Side-chain replacements in a nanobody against a Deinococcus multi-ubiquitin domain protein

The target is a multi-ubiquitin domain-containing protein from Deinococcus, and the sequence used may represent just one of its domains.

Target sequence: MTSNKEQHKPKPQPQHSVNIFINQKKHEVTAATMTPRQLLELAGEQPEQTKLSLKDQGQLHAYDNLDENVPLRNGMHFIATYIGSTPVS

The binder is a 119-residue nanobody, numbered sequentially along its chain rather than by an antibody convention.

Starting sequence: QVQLVESGGGLVQAGGSLRLSCAASGSISGILLQGWYRQAPGKQRELVATILSDGSTNYADSVKGRFTISRDNAKNTVYLQMNSLKPEDTAVYYCRHLIVRGLPVDTYWGQGTQVTVSS

Backbone model:
Amino acid sequence: MTSNKEQHKPKPQPQHSVNIFINQKKHEVTAATMTPRQLLELAGEQPEQTKLSLKDQGQLHAYDNLDENVPLRNGMHFIATYIGSTPVS
Amino acid sequence: QVQLVESGGGLVQAGGSLRLSCAASGSISGILLQGWYRQAPGKQRELVATILSDGSTNYADSVKGRFTISRDNAKNTVYLQMNSLKPEDTAVYYCRHLIVRGLPVDTYWGQGTQVTVSS
Repeated sequence: MTSNKEQHKPKPQPQHSVNIFINQKKHEVTAATMTPRQLLELAGEQPEQTKLSLKDQGQLHAYDNLDENVPLRNGMHFIATYIGSTPVS
Repeated sequence: QVQLVESGGGLVQAGGSLRLSCAASGSISGILLQGWYRQAPGKQRELVATILSDGSTNYADSVKGRFTISRDNAKNTVYLQMNSLKPEDTAVYYCRHLIVRGLPVDTYWGQGTQVTVSS
């Protein structure tokens, strides 16, 4: 009885939630990856009217594909910028 | 596997109210976001309202002050209370859930419910 409980005790689970920021608002998420579409939805933005960029070391990386997988790391800062719904030619 | 079933749509006169419901079948854990989208004929689908796991909400500017999203976790149901309806609110309304079950976020859509607002 007691030996089986010791063999079944839970392993310590690493903290796999991360804190990311979208337009300076903090979001705590447990996903390992999200798409730019999902990140924009999380921020309450219209995905087709909004560009998502990652701010990294003073540089901006814009995501042109809303459905690409973005690996998430703690402390990432994203910028969501309104670009409109009307196609500009 | 989760299935989302919308209900509560229909025909209503301008100024009226409707409450949409989105019931999820099955057990839901790992909710990241629940919300409502709508699509009018010839237009892009647009986000209407979202509610996050922590209960915070967001609304499209066109519906702020008129629509309220809420949820009842005991019933696995999300609601959209739509007040002061206008003809421009006419659309198919879709329920959407984002759920973290593993590495990828699982996304779910309902089949949609028609809301028609007559002048």

The site centers on a target helix bearing Gln38, Glu41 and Leu42, flanked by a strand and by loops that include Thr30 to Met34 and Gly44 to Gln46. All structures and binding outcomes here are computed, not measured. Each candidate is made from, and compared with, the best design so far, called the reference. Replacements are always in the binder.

1. Arginine 96, in CDR3, is changed to lysine. The candidate ranks higher and becomes the reference. Arginine packs against target Glu41 and forms a salt bridge with it; lysine keeps the bridge without the packing. A slimmer cation may fit more easily, although the contacts alone do not explain the gain.

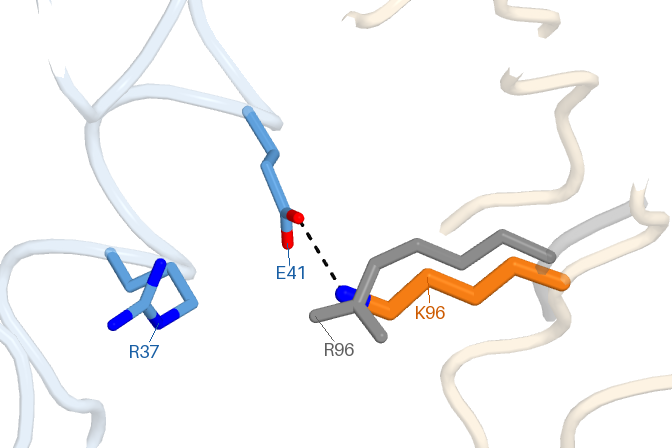
Arginine 96 to lysine near target Arg37 and Glu41, with the old side chain gray, the new one orange and target residues blue. Here and below, any dashes link polar atoms that lie close in one sampled model; some don't hold up in repeat predictions, and the text doesn't count them.

2. Leucine 103, in CDR3, is changed to isoleucine. Predicted affinity rises, and the replacement joins Lys96 in the reference. Leucine only grazes target Ala32 and Thr33, whereas isoleucine rests against Ala32. Branching closer to the backbone probably brings nonpolar surface within reach of this small residue.

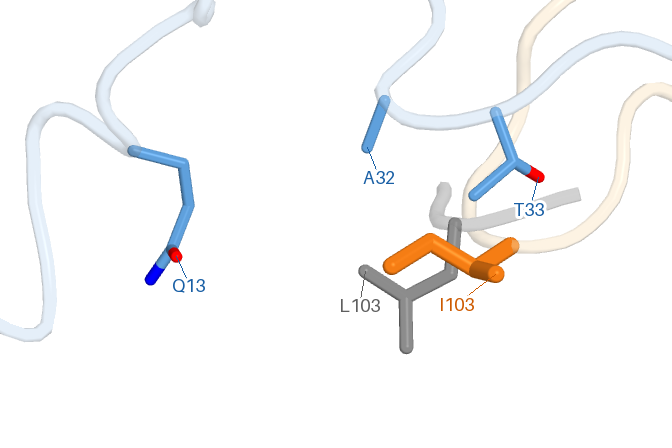
Leucine 103 to isoleucine, with target Gln13, Ala32 and Thr33.

3. Lysine 96, in CDR3, is changed to aspartate. The calculation strongly disfavors this candidate. No reliable binding arrangement emerges. In the reference, lysine pairs with target Glu41, so aspartate would presumably turn an attraction into a repulsion between carboxylates.

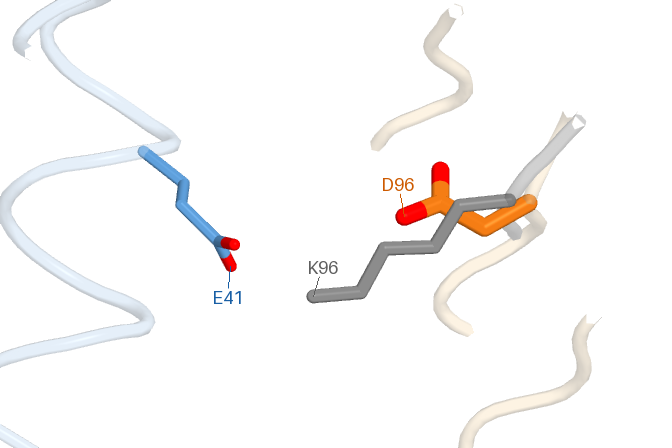
Lysine 96 to aspartate, overlaid on the reference pose beside target Glu41.

4. Leucine 52 in CDR2 is changed to tyrosine, and isoleucine 103 in CDR3 to glutamine. The pair is far inferior by the score. Tyrosine keeps leucine's packing on target Leu42 and adds hydrogen bonds to the backbone of Glu41, Leu42 and Gly44. Glutamine still lies against target Ala32, and binder Thr107 gains a hydrogen bond to target Gln38. These contacts do not account for the decline, and this candidate cannot separate the two replacements.

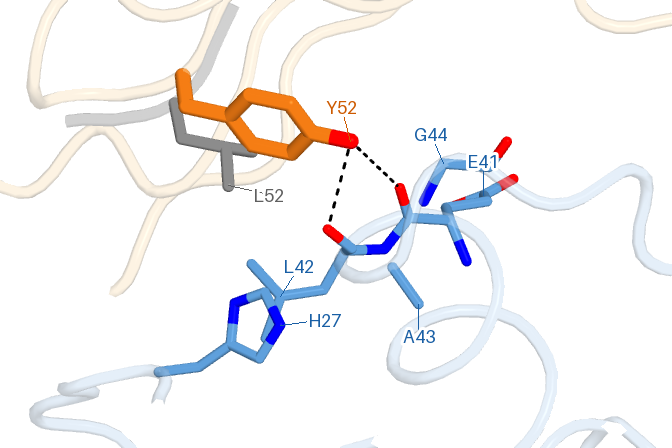
Leucine 52 to tyrosine, with target His27 and Glu41 through Gly44.

5. Leucine 33, in CDR1, is changed to valine. This candidate ranks lower. Leucine lies against target Glu41, while valine contacts Leu42 instead. The longer side chain may be useful for covering the nonpolar stem of the glutamate.

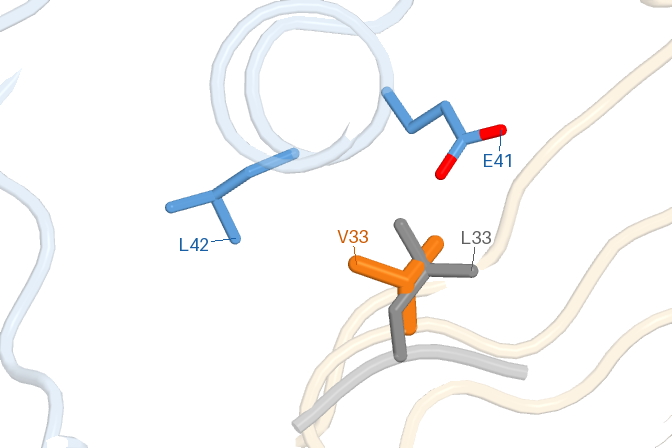
Leucine 33 to valine, with target Glu41 and Leu42.

6. Leucine 98, in CDR3, is changed to tryptophan. Predicted affinity falls sharply. Leucine packs on target Gln38; the indole also reaches Met34, Glu41 and Leu42, but binder Leu33 loses its contact with Glu41. The large ring probably crowds its neighbors, so touching more of the target need not mean fitting it better.

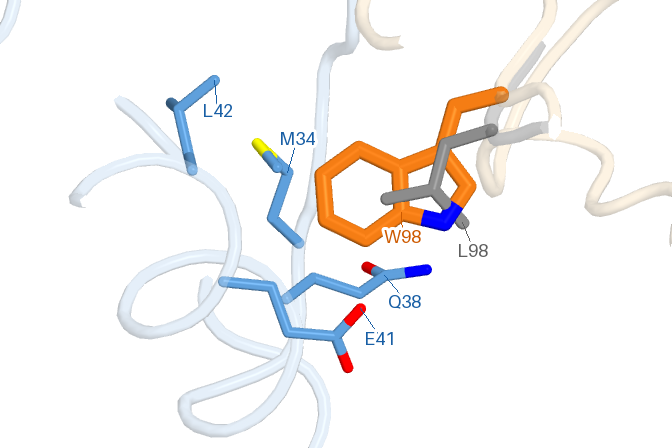
Leucine 98 to tryptophan, with target Met34, Gln38, Glu41 and Leu42.

7. Leucine 33 in CDR1 is changed to phenylalanine, and leucine 52 in CDR2 to tryptophan. Together they are predicted to be very harmful. The original leucines rest on target Glu41 and Leu42, respectively, but the candidate cannot be placed with confidence. The rings may be too bulky against the helix, though neither is tested alone.

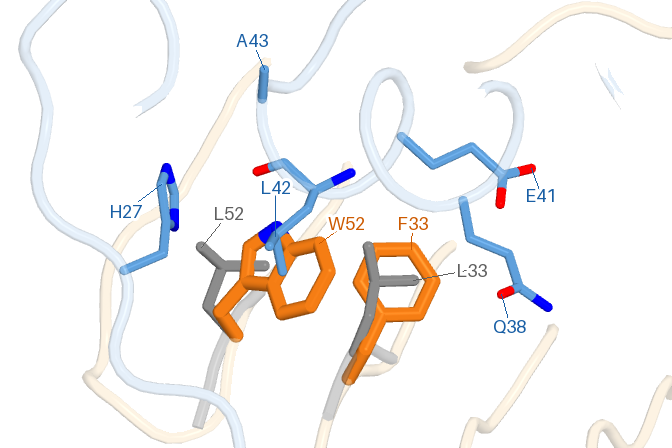
Leucine 33 to phenylalanine and leucine 52 to tryptophan, overlaid on the reference pose near target His27, Gln38, Glu41, Leu42 and Ala43.

8. Leucine 32 in CDR1 is changed to serine, and threonine 50 in CDR2 to asparagine. The candidate ranks far lower. Its position on the target is uncertain. In the reference, Leu32 covers a hydrophobic patch of target Val29, Met34 and Leu42, and Thr50 just brushes Glu41. Small, polar serine would be expected to cover that patch poorly, but asparagine may also contribute.

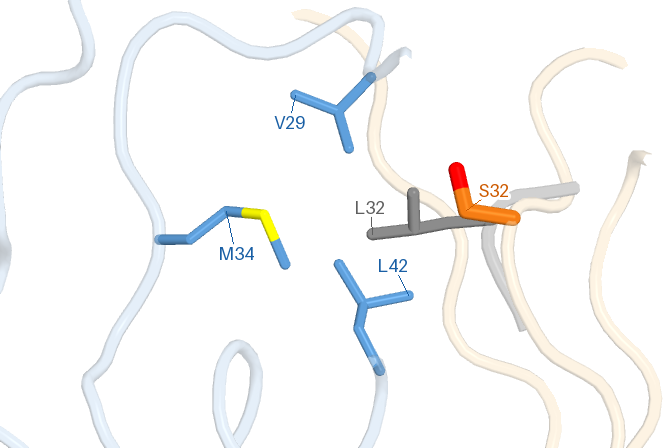
Leucine 32 to serine, with target Val29, Met34 and Leu42.

9. Valine 105, in CDR3, is changed to leucine. The result is inferior by the score. Valine packs on target Gln38, whereas leucine settles against Ala31 and Met34; elsewhere, binder framework Gln44 gains contact with target Glu48. The inference is that compact valine suits the space beside the helix better than a longer chain.

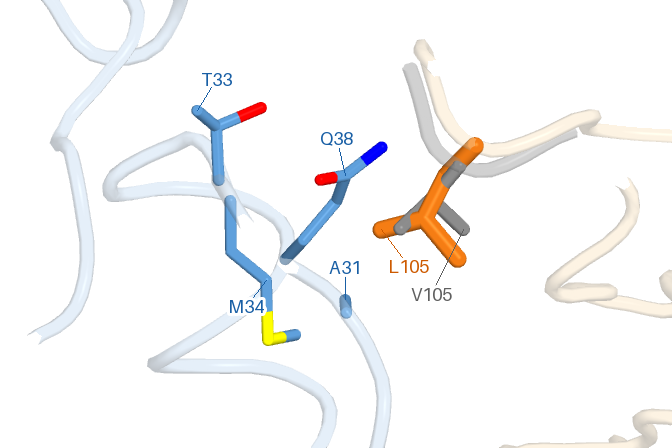
Valine 105 to leucine, with target Ala31, Thr33, Met34 and Gln38.

10. Threonine 50, in CDR2, is changed to serine. The calculation disfavors the replacement. Threonine's light touch on target Glu41 gives way to no consistent contact. The missing methyl group may fill space at the interface or support nearby binder side chains.

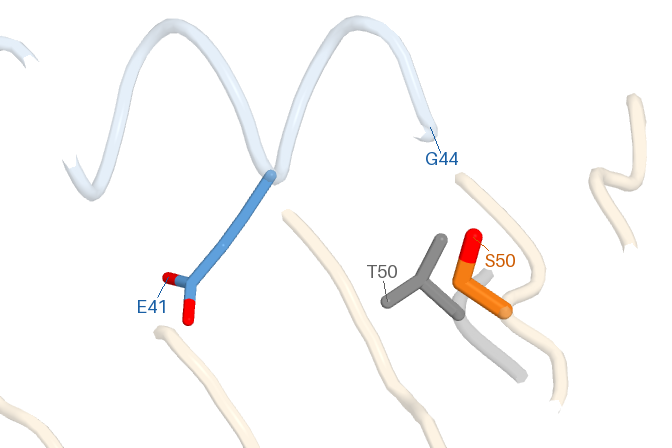
Threonine 50 to serine, with target Glu41 and Gly44.

11. Asparagine 58 in CDR2 is changed to threonine, and leucine 98 in CDR3 to asparagine. Predicted affinity drops steeply. Threonine preserves the packing on target Gly44, and binder Leu33 gains contact with target Leu42. Asparagine 98, however, only skims target Gln38 and Glu41, where leucine sat against Gln38. That loss is a plausible cause, but the replacements are not separated.

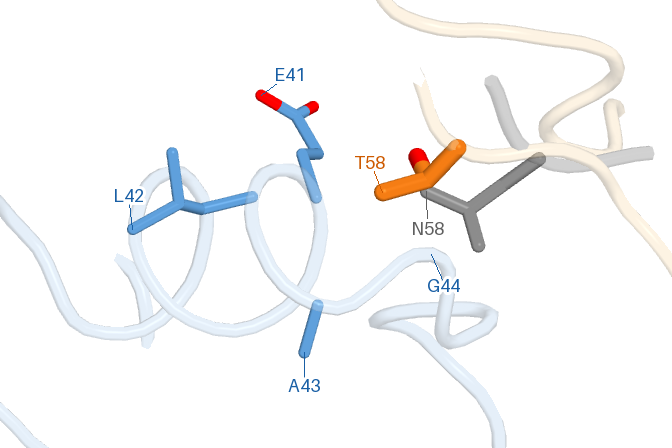
Asparagine 58 to threonine, with target Glu41 through Gly44.

12. Valine 105, in CDR3, is changed to phenylalanine. This is predicted to be very harmful. Valine's packing on target Gln38 is exchanged for a complex with no dependable pose. With leucine disfavored and phenylalanine more so, the position appears to have little spare room.

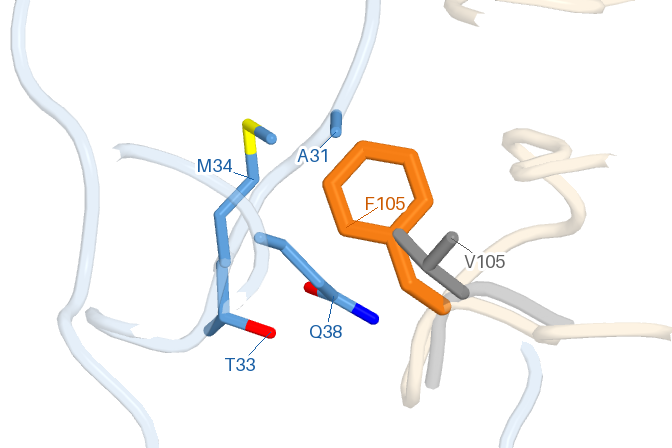
Valine 105 to phenylalanine, overlaid on the reference pose near target Ala31, Thr33, Met34 and Gln38.

13. Leucine 32, in CDR1, is changed to glutamine. The candidate ranks below the reference. Glutamine keeps contact with target Val29 but gives up Met34 and Leu42. A polar amide is probably a poor partner for these hydrophobic side chains.

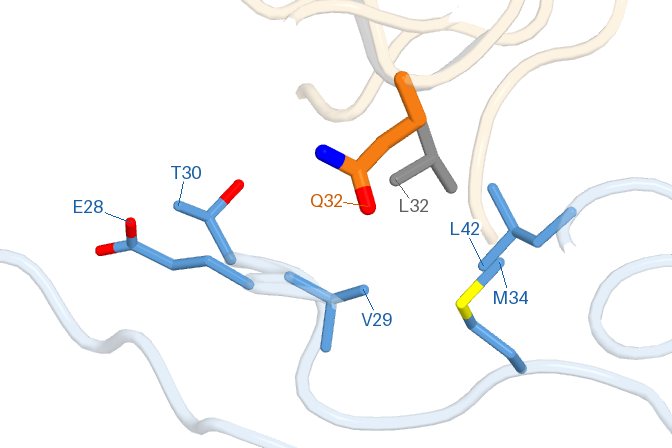
Leucine 32 to glutamine, with target Glu28, Val29, Thr30, Met34 and Leu42.

14. Leucine 52, in CDR2, is changed to tyrosine on its own. The candidate is far inferior by the score. Tyrosine retains the packing on target Leu42 and hydrogen-bonds to the backbone of Leu42 and Gly44. Binder Leu33 and Lys96 gain packing on target Leu42 and Glu41, respectively, while binder Leu32 leaves target Val29. The ring may unsettle the surrounding fit. Tyrosine alone is thus enough to produce a large decline like that of candidate 4, which leaves the effect of glutamine 103 unknown.

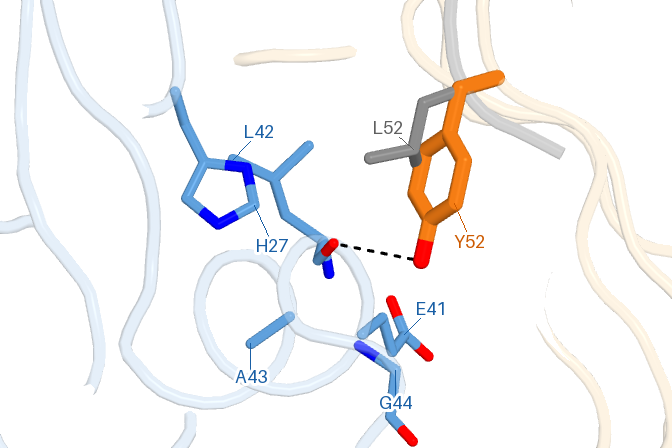
Leucine 52 to tyrosine alone, with target His27 and Glu41 through Gly44.

15. Serine 56, in CDR2, is changed to proline. Predicted affinity falls. Serine makes glancing contact with target Lys25, and proline has no lasting contact with the target. Proline offers the lysine no polar side chain and may also restrict the loop's shape.

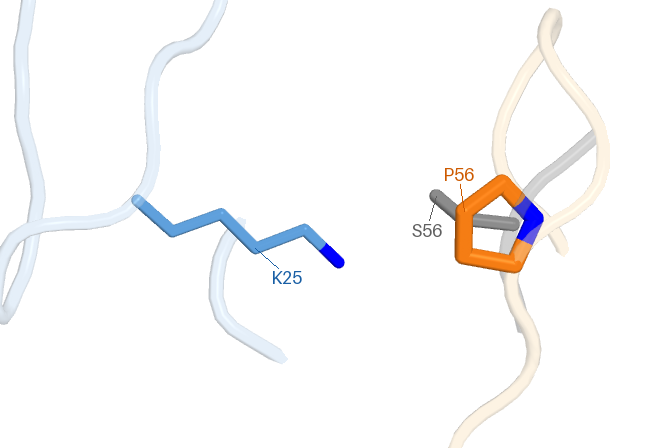
Serine 56 to proline, with target Lys25.

16. Serine 56 in CDR2 is changed to aspartate, and proline 104 in CDR3 to threonine. The calculation favors this pair, and both enter the reference. Aspartate turns serine's faint contact with target Lys25 into a salt bridge. Threonine, like proline, only grazes target Thr33, and also brushes Ala31, but neighboring binder Ile103 now forms backbone-to-backbone hydrogen bonds with target Ala32 and Thr33. Binder Leu33 gains target Leu42, while binder Leu32 loses target Val29. Charge pairing and a CDR3 backbone freed from proline are both reasonable explanations, and neither replacement can be credited separately.

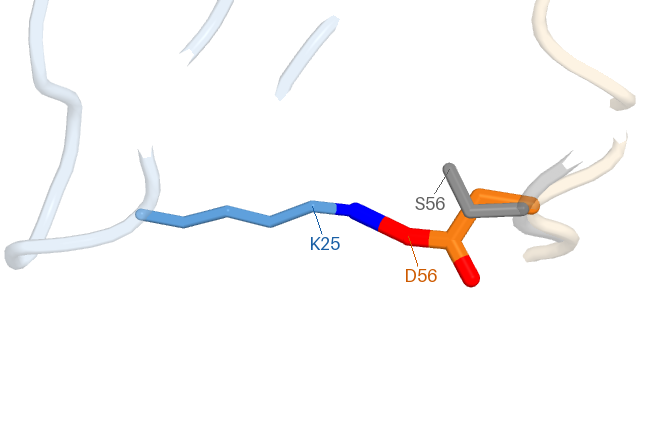
Serine 56 to aspartate, with target Lys25.

17. Leucine 98, in CDR3, is changed to glutamine. The candidate ranks much lower. The nanobody adopts a different pose, in which glutamine is away from target Gln38 and only just reaches target Leu60. Leucine's nonpolar packing probably helps hold the binder at the helix.

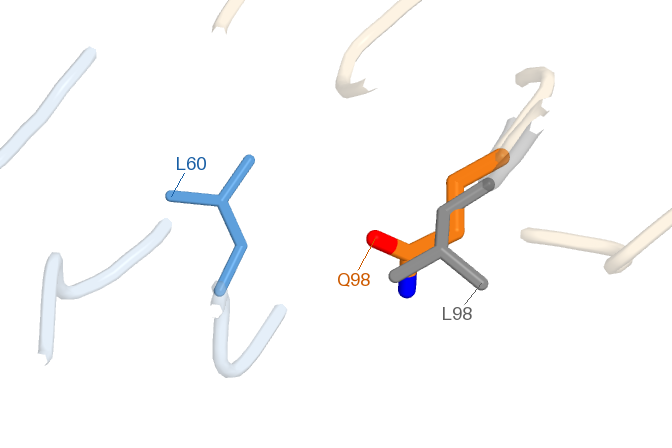
Leucine 98 to glutamine near target Leu60, with the reference binder overlaid on the new pose.

18. Leucine 32 in CDR1 is changed to isoleucine, and leucine 98 in CDR3 to valine. The combination is strongly disfavored by the calculation. In the reference, Leu32 packs on target Met34 and Leu42, and Leu98 on Gln38; the candidate yields no trustworthy pose. Both new residues are hydrophobic but branch next to the backbone, suggesting that shape or reach matters at one or both positions.

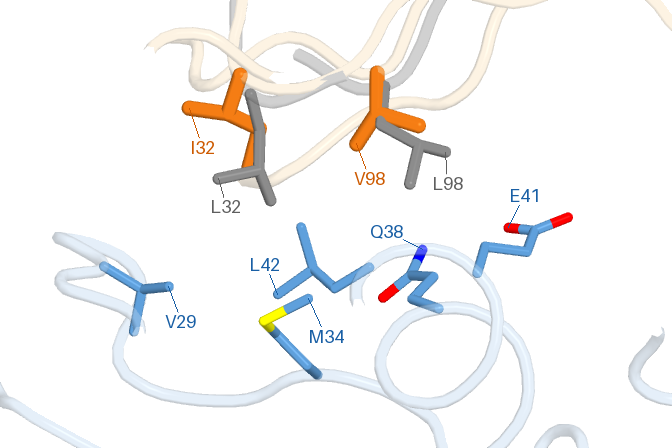
Leucine 32 to isoleucine and leucine 98 to valine, overlaid on the reference pose near target Val29, Met34, Gln38, Glu41 and Leu42.

The best design overall is candidate 16, carrying Asp56, Lys96, Ile103 and Thr104. It ranks far above the starting nanobody, and its interface is predicted with confidence.

Final sequence: QVQLVESGGGLVQAGGSLRLSCAASGSISGILLQGWYRQAPGKQRELVATILSDGDTNYADSVKGRFTISRDNAKNTVYLQMNSLKPEDTAVYYCKHLIVRGITVDTYWGQGTQVTVSS

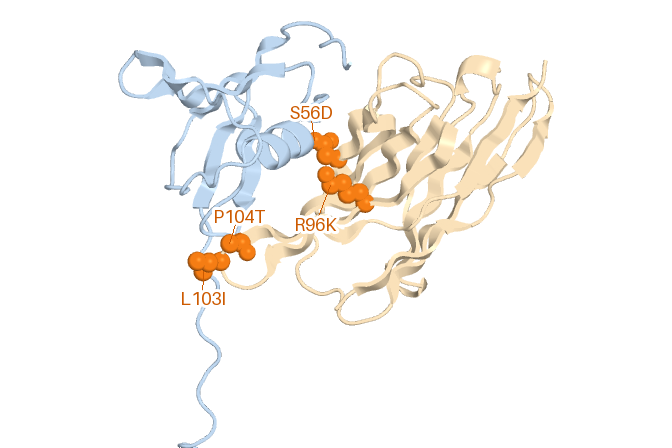
The final complex, with the target pale blue, the binder pale orange and side chains that differ from the start as orange spheres.

For this target, the predictions favor medium-sized aliphatic side chains around the helix: binder Leu32 on target Met34 and Leu42, Leu33 on Glu41 and Leu42, Leu52 on Leu42, Leu98 on Gln38, and the smaller Val105 on Met34 and Gln38. They also favor threonine over serine at position 50, and isoleucine over leucine at 103, against target Ala32.

The preferred charges complement the target. Binder position 96 calls for a cation opposite target Glu41, with lysine ahead of arginine. Aspartate 56, facing target Lys25, is favored in combination with Thr104. Binder framework residues Tyr37 and Leu47, never varied, hydrogen-bond to target Glu41 and Gln46, the leucine through its backbone.

The calculations argue against aromatic rings at positions 52, 98 and 105, polar residues at 32 and 98, shortening 33, lengthening 105, proline at 56 and an acid at 96. Extra contacts or hydrogen bonds do not by themselves raise predicted affinity when the side chain supplying them is a poor fit.